Reading a minibinder interface, one mutant at a time

A phenylalanine on a target helix supplies the only aromatic ring in this binding site, among aliphatic, polar and charged neighbours. The target is a putative pre-16S rRNA nuclease from Pseudomonadota, and the binder is a 79-residue minibinder. All structures and effects on binding here come from computation, not experiment.

Target: MPTRNPQTLPAGRWLALDIGTKRTGMAVSNSARTLATPKGSTDKLQNLDWDALKAEGITAVVIGFPLNMDGTEGPSTDRARSAADWVEKNTGLPTCLTDERLTSHQAEQAFSQQRTQGSRQTRASKKDSVGKIDATAATLILQATLDRLA

Starting binder: HELTPAEREEQRFLYELFRITAMEKMRRMRRRGYSDDEMRRYLREAAAFMREEGNDPGIGEADLEAVFQEFEERERAAQ

Folding the sequences together gives this model.
């Protein structure tokens, strides 16, 4: 069952997921859980090589819990809950649903405006950047979660 | 000087991601009483981790110091 308290998660590297309607952004931590960085994106969680992720040291999954600005739940939080349940059932990894409202939103908005301007330079640049841009929210979510534990 | 234009554009993107997350992290570290040296060590470790994971932001020690000095200037202006 997904937790809301990341302090209960096991030691190791953590994978963060930002569940969207079409794409899921991903980030990973170092083993000391002090730093987060982009991991890419996927269209379906079942397409990930979960055995490889575990072999790389992943012990837990942090999933953004995108409450509406007024604190209510909706379709986005439903998707996050479903993703957390799927991960626990199909991979055995424990999950944490984490509130992303203030820190991730502000940084993501500023970064998205800058990204749009820079990404329109070349066709190759757009393709190469898409996975890492999609991973921005997951990275910020994970870093904020790790910072709360310190 | 050997990077393609696409690779250099990605490096700029990764540098901005590094800078944004570092500013936020250092603000939290200062509130918790971390020293300037500890914050500089964080910057070096963060950049190194990004490189290890294939997300090279293309920054050296002078860039890390510039990010730290930008943080200090913003903190003074906010007082």
């Amino acid at each position: 069952m997904p937790t809301r308290n990341p302090q209960t998660l096991p030691a190791g590297r953590w994978l963060a997921l930002d569940i969207g309607t079409k794409r899921t952004g991903m980030a990973v931590s170092n083993s000391a859980r002090t730093l987060a960085t982009p991991k890419g994106s996927t269209d379906k969680l079942q397409n990930l090589d979960w055995d490889a992720l575990k072999a790389e040291g992943i012990t837990a999954v942090v999933i953004g819990f995108p409450l509406n600005m007024d604190g209510t739940e909706g379709p986005s939080t439903d998707r996050a809950r479903s993703a957390a349940d799927w991960v626990e059932k199909n991979t055995g990894l424990p999950t944490c649903l984490t509130d992303e409202r203030l820190t991730s939103h502000q940084a993501e908005q500023a970064f998205s405006q800058q990204r749009t301007q820079g990404s329109r330079q070349t066709r190759a640049s757009k393709k190469d950047s898409v996975g890492k841009i999609d991973a921005t929210a997951a990275t910020l979510i994970l870093q904020a979660t790790l910072d709360r534990l310190a | 000087h050997e990077l393609t234009p696409a690779e250099r554009e990605e490096q700029r993107f990764l540098y901005e991601l590094f800078r944004i997350t570092a500013m936020e992290k250092m603000r939290r570290m200062r509130r918790r009483g971390y020293s300037d040296d500890e914050m500089r060590r964080y910057l070096r470790e963060a950049a190194a981790f990004m490189r290890e994971e294939g997300n090279d932001p293309g920054i050296g020690e002078a860039d890390l110091e510039a990010v730290f000095q930008e943080f200090e200037e913003r903190e003074r202006a906010a007082q």

The binder's first helix lies against target F111, K132, L140 and D147, while its second helix and the following loop cover target L35 to P38. Every change is to the binder, and each mutant is compared with its parent, the best design so far.

What does R32Y+F49L do to target engagement? Prediction: much weaker engagement. The mutant has no reliable modelled pose. In the parent, R32 hydrogen-bonds to the backbone of target A150, and F49, in helix 2, spreads across target S29, N30 and L35 to T37. Leucine may be too small for that patch, though either change could be responsible.

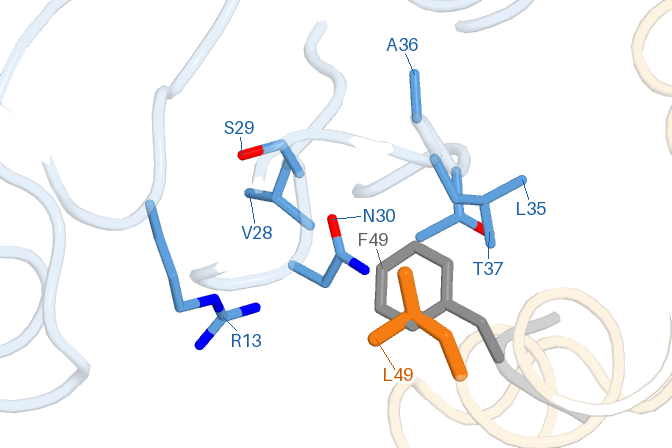
F49L near target S29, N30 and L35 to T37, with the old side chain gray, the new one orange and target residues blue. Only one of the repeated predictions is pictured each time, with dashes for its possible hydrogen bonds; the text follows the consensus of the predictions, so the two can differ.

Does A6G+T21Q+R28V+A46D hurt binding? Prediction: no, it helps, and this mutant becomes the parent. T21, in helix 1, only grazed target L140; the longer Q21 rests on target L35 and hydrogen-bonds to target Q143 and the A36 backbone. D46 also settles against target L35, while G6 contributes little contact. Binder R28 and K25 both lose salt bridges to target D147, although K25 finds the target T34 backbone. Glutamine's reach is a plausible benefit, but it is not tested alone.

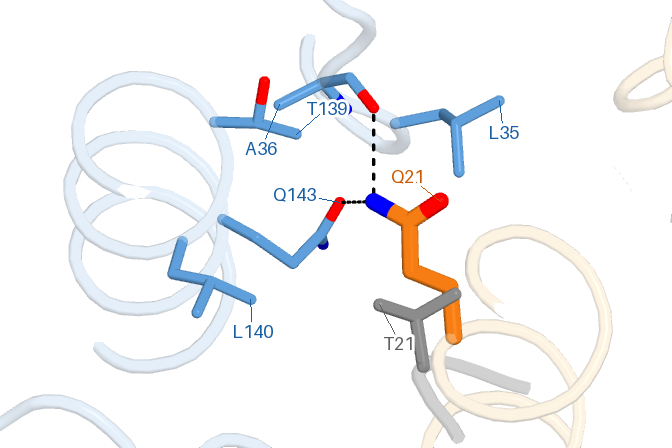
T21Q near target L35, A36, L140 and Q143.

How would you characterise binding with E10W+L17N? Prediction: impaired binding. W10 keeps the contact with target K132 and adds P38, but N17 scarcely reaches the target, whereas L17 lay against target P38 and T139. The pose shifts, and binder I20 leaves target F111. A polar amide probably fills the leucine's place poorly.

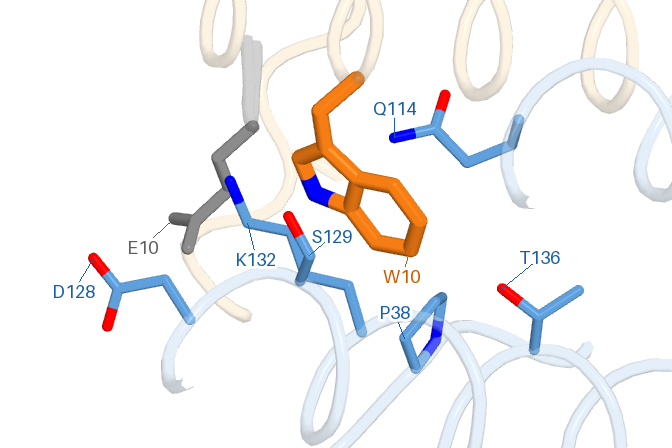
E10W near target P38 and K132.

Can E10P+I20Y+Q21V+D46T out-bind the parent? Prediction: no, it falls far short. Y20 keeps isoleucine's contacts with target A107 and F111, but V21 cannot make glutamine's hydrogen bonds. T46 loosens from target L35, and P10 leaves target K132. Proline may also disturb helix 1.

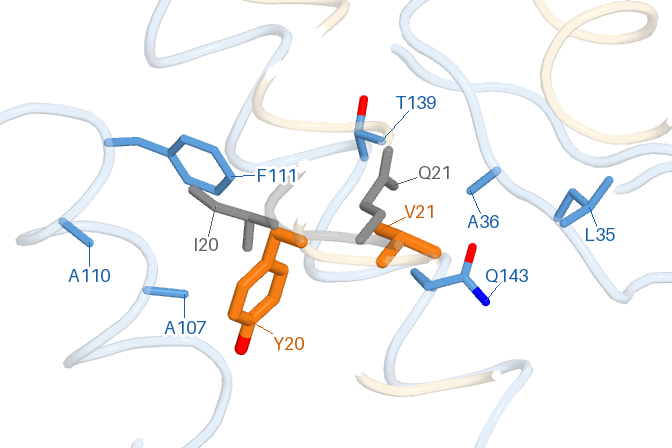
I20Y+Q21V near target A36, A107, F111 and Q143.

What follows for engagement from E10M+I20R+Q21S+F49G? Prediction: a steep decline. No dependable pose emerges. Glycine removes the F49 ring, serine shortens the reach at 21, and arginine brings charge to the position facing target A107 and F111. Any of these could contribute.

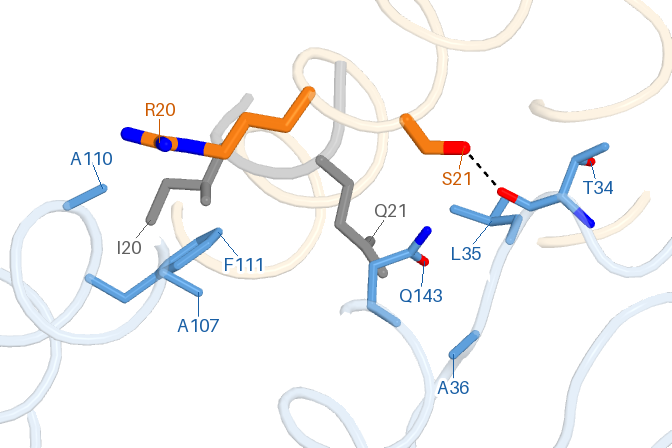
Q21S+I20R near target A36, A107, F111 and Q143.

Does binding suffer with E10W+F13Y+K25Q+D46T? Prediction: yes, badly. The model cannot place this mutant with confidence. The parent's F13, in helix 1, sits against target F111, K132 and I133, where an added hydroxyl might not fit, but the other changes cloud that inference.

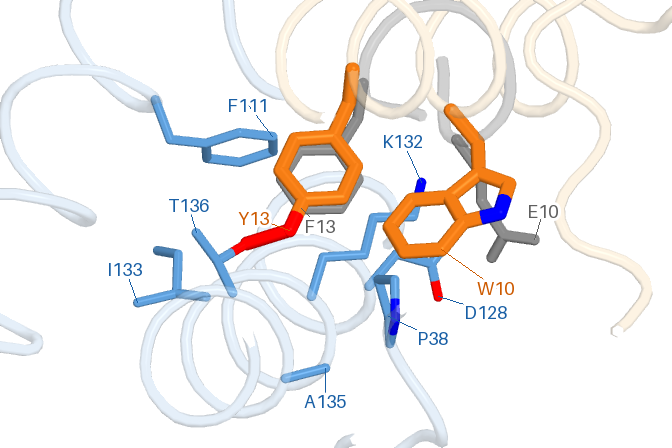
F13Y+E10W near target F111, K132 and I133.

How does binding fare with E9L+N55I? Prediction: it is severely impaired. The pose becomes uncertain. In the parent, E9 hydrogen-bonds to target Q121 and S125, and the loop residue N55 to target T37, K132 and the P38 backbone. Neither hydrocarbon side chain can supply such bonds.

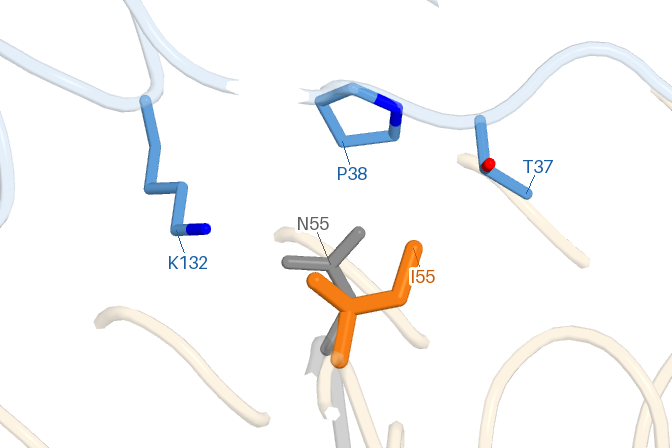
N55I near target T37, P38 and K132.

Can G6R+R32L beat the parent? Prediction: no, it roughly ties, and the parent stays. R6 merely brushes target S129 to G131, much as G6 brushed D128. L32 gives up arginine's hold on target A150, while binder L14 gains target P38 and K132. The A150 contact seems dispensable, unless those gains offset its loss.

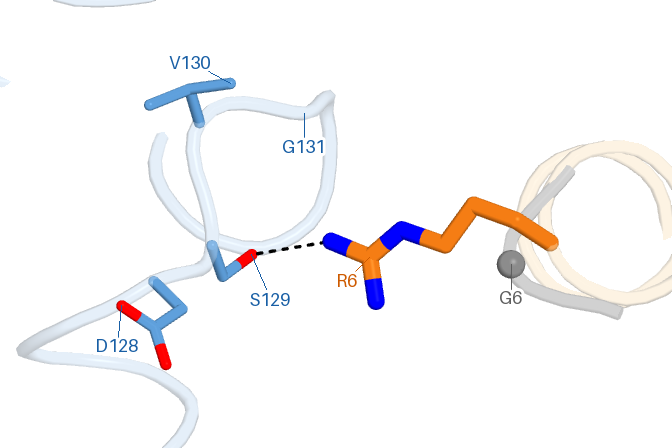
G6R near target D128 to G131.

What is the consequence of E10P+F49Y? Prediction: far weaker engagement. P10 again leaves target K132. Y49 retains target N30, L35 and T37 but loses S29, and binder E53 and N55 lose contacts with target T37. Both a disturbed helix and an ill-fitting hydroxyl are possible causes.

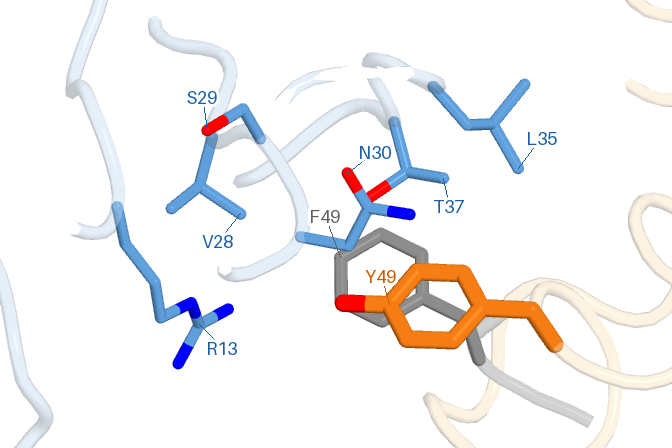
F49Y near target S29, N30, L35 and T37.

Is E9V+F13H+E16D+F49T harmful to binding? Prediction: yes, very. No convincing pose is found. Valine cannot form the hydrogen bonds of E9, and threonine is far smaller than the F49 ring. The parent's E16 only skims target F111 and Q114, and the effect of H13 cannot be separated out.

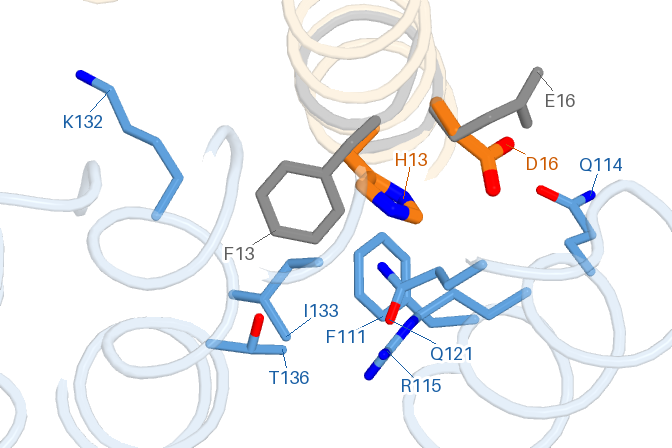
F13H+E16D, laid onto the parent's pose, near target F111, Q114, K132 and I133.

What sort of binding does G6H+L17H+I20W+Q21F give? Prediction: greatly impaired binding. The rings do find partners: H6 meets target S125, W20 adds target Q106, and F21 lies on target L140 and Q143. However, the Q21 hydrogen bonds vanish, and H17 keeps target T139 but loses P38. Added bulk apparently does not compensate.

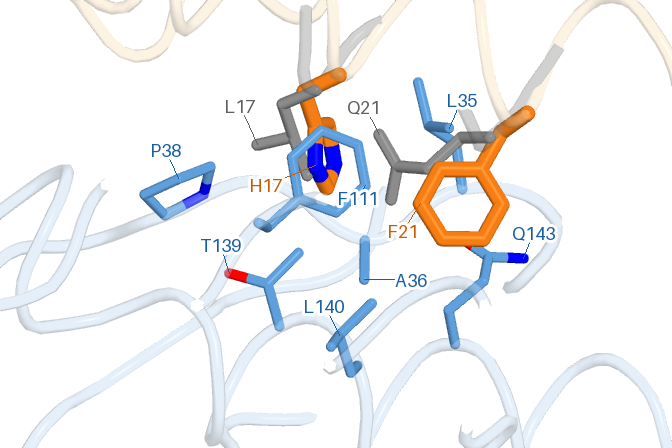
Q21F+L17H near target A36, P38, T139, L140 and Q143.

Can F13H+M50W bind better than the parent? Prediction: yes, and it becomes the new parent. H13 gives up target K132 but stays against F111 and I133 and adds a hydrogen bond to T136. In helix 2, M50 hardly reached the target; W50 covers target T37 and P38 and hydrogen-bonds to the A36 backbone. Binder L17 moves off target P38 and gains T136 and L140. Both new rings combine packing with a polar bond, which probably suits this mixed surface, but neither earns the credit alone.

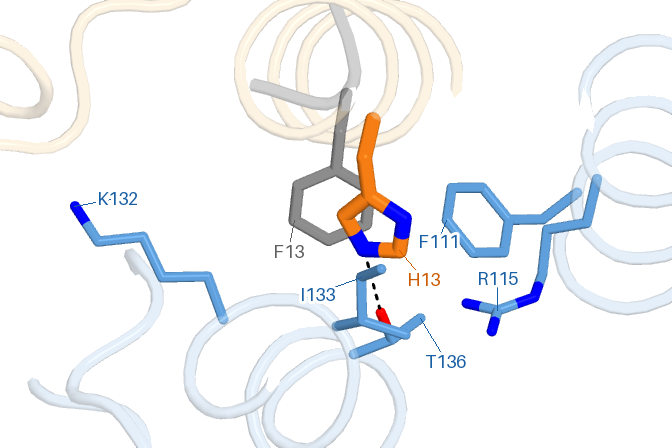
F13H near target F111, I133 and T136.

What happens to engagement with K25Y+N55R? Prediction: it weakens sharply. The model settles on no trustworthy pose. In this parent, K25 bonds to the target T34 backbone and again pairs with target D147, a salt bridge tyrosine cannot make. Arginine may be too long for the N55 site, and it brings positive charge beside target K132.

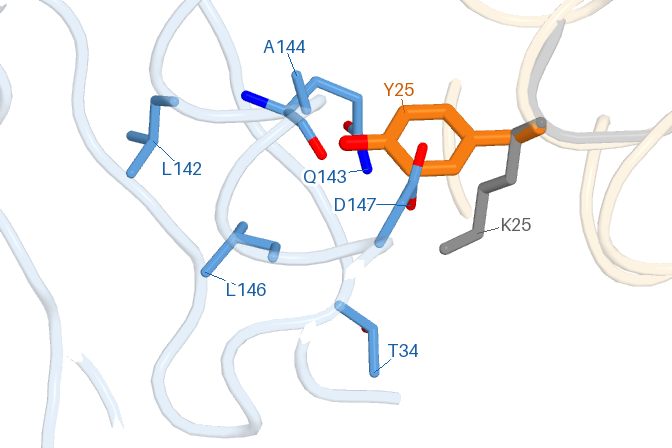
K25Y, laid onto the parent's pose, near target T34 and D147.

Does P5T+E45V cost any binding? Prediction: yes, a great deal. Position 5 makes no lasting target contact before or after, and position 45 only grazes target L35 either way. Binder E24 loses target S104 and K25 loses target T34, but the contacts do not explain so large a drop.

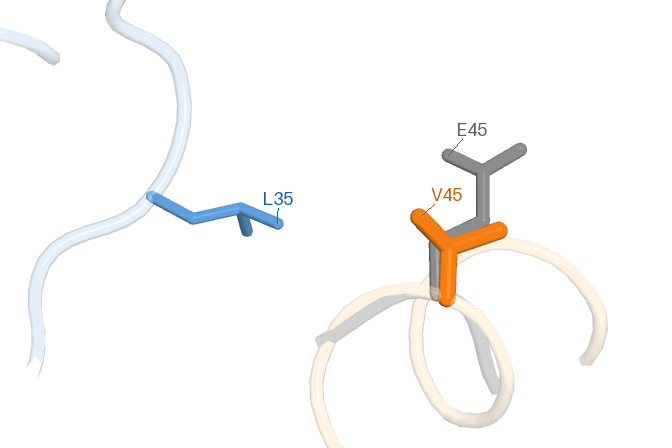
E45V near target L35.

How would you describe binding with P5K+L17F+R32E+F49L? Prediction: heavily impaired. The placement is unreliable. L17 nestles among target F111, T136, T139 and L140, where phenylalanine may be crowded. Glutamate cannot donate the R32 hydrogen bonds to the target D147 and A150 backbones, and the F49 ring is gone again.

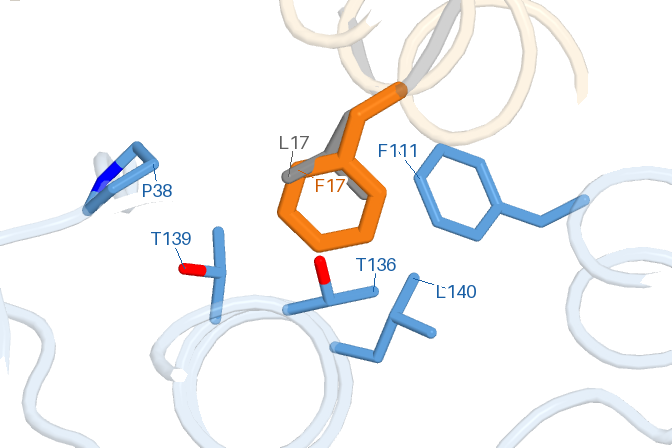
L17F, laid onto the parent's pose, near target F111, T136, T139 and L140.

Can Q21E+E24D outdo the parent? Prediction: no, it falls far behind. No pose is modelled with confidence. Glutamate matches glutamine's size but lacks an amide to donate to the target A36 backbone, and the shorter D24 may not reach target S104. Conservative-looking changes can still remove the chemistry a contact needs.

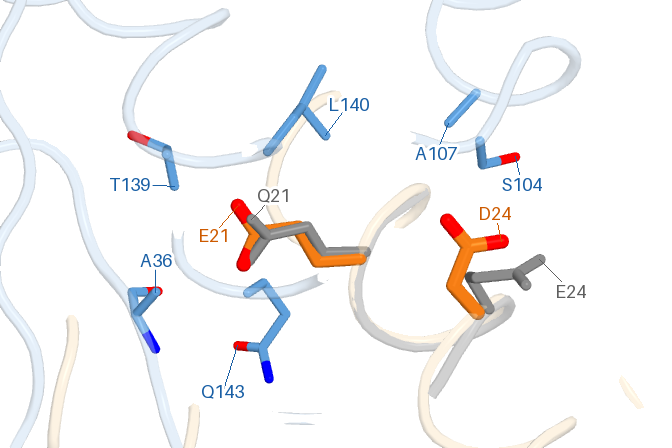
Q21E+E24D, laid onto the parent's pose, near target A36, S104 and Q143.

The best design overall carries A6G+T21Q+R28V+A46D and F13H+M50W. Its modelled interface is confident, and it is predicted to bind far better than the start.

Final binder: HELTPGEREEQRHLYELFRIQAMEKMRVMRRRGYSDDEMRRYLREDAAFWREEGNDPGIGEADLEAVFQEFEERERAAQ

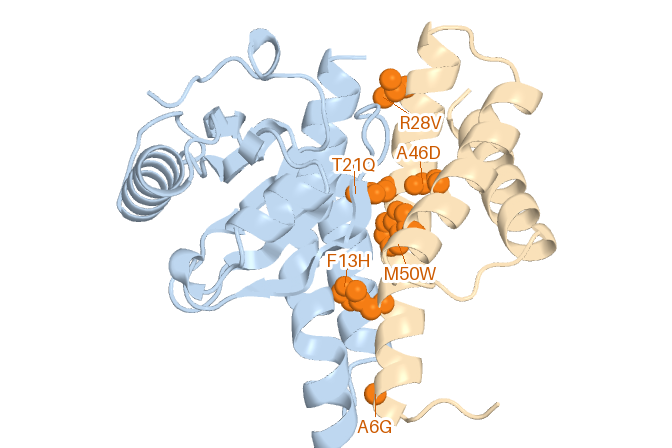
The final complex, with the target pale blue, the binder pale orange and side chains that differ from the start as orange spheres.

What does this target want? Around target F111 and T136, the predictions favor a histidine at binder position 13 that both packs and hydrogen-bonds, with aliphatic L17 and I20 alongside. Along target L35 to P38, they favor phenylalanine at 49 for broad packing, glutamine at 21 and tryptophan at 50 to bond with the A36 backbone, and a compact amide at 55. Binder E10, K25 and E53 supply complementary charges for target K132, D147 and R13.

The predictions disfavor proline at 10, replacing L17, Q21, F49 or N55, and adding bulk at the expense of hydrogen bonds. Positions 6, 28 and 32 appear more tolerant. Because every mutant combines several changes, each preference for a single position remains an inference.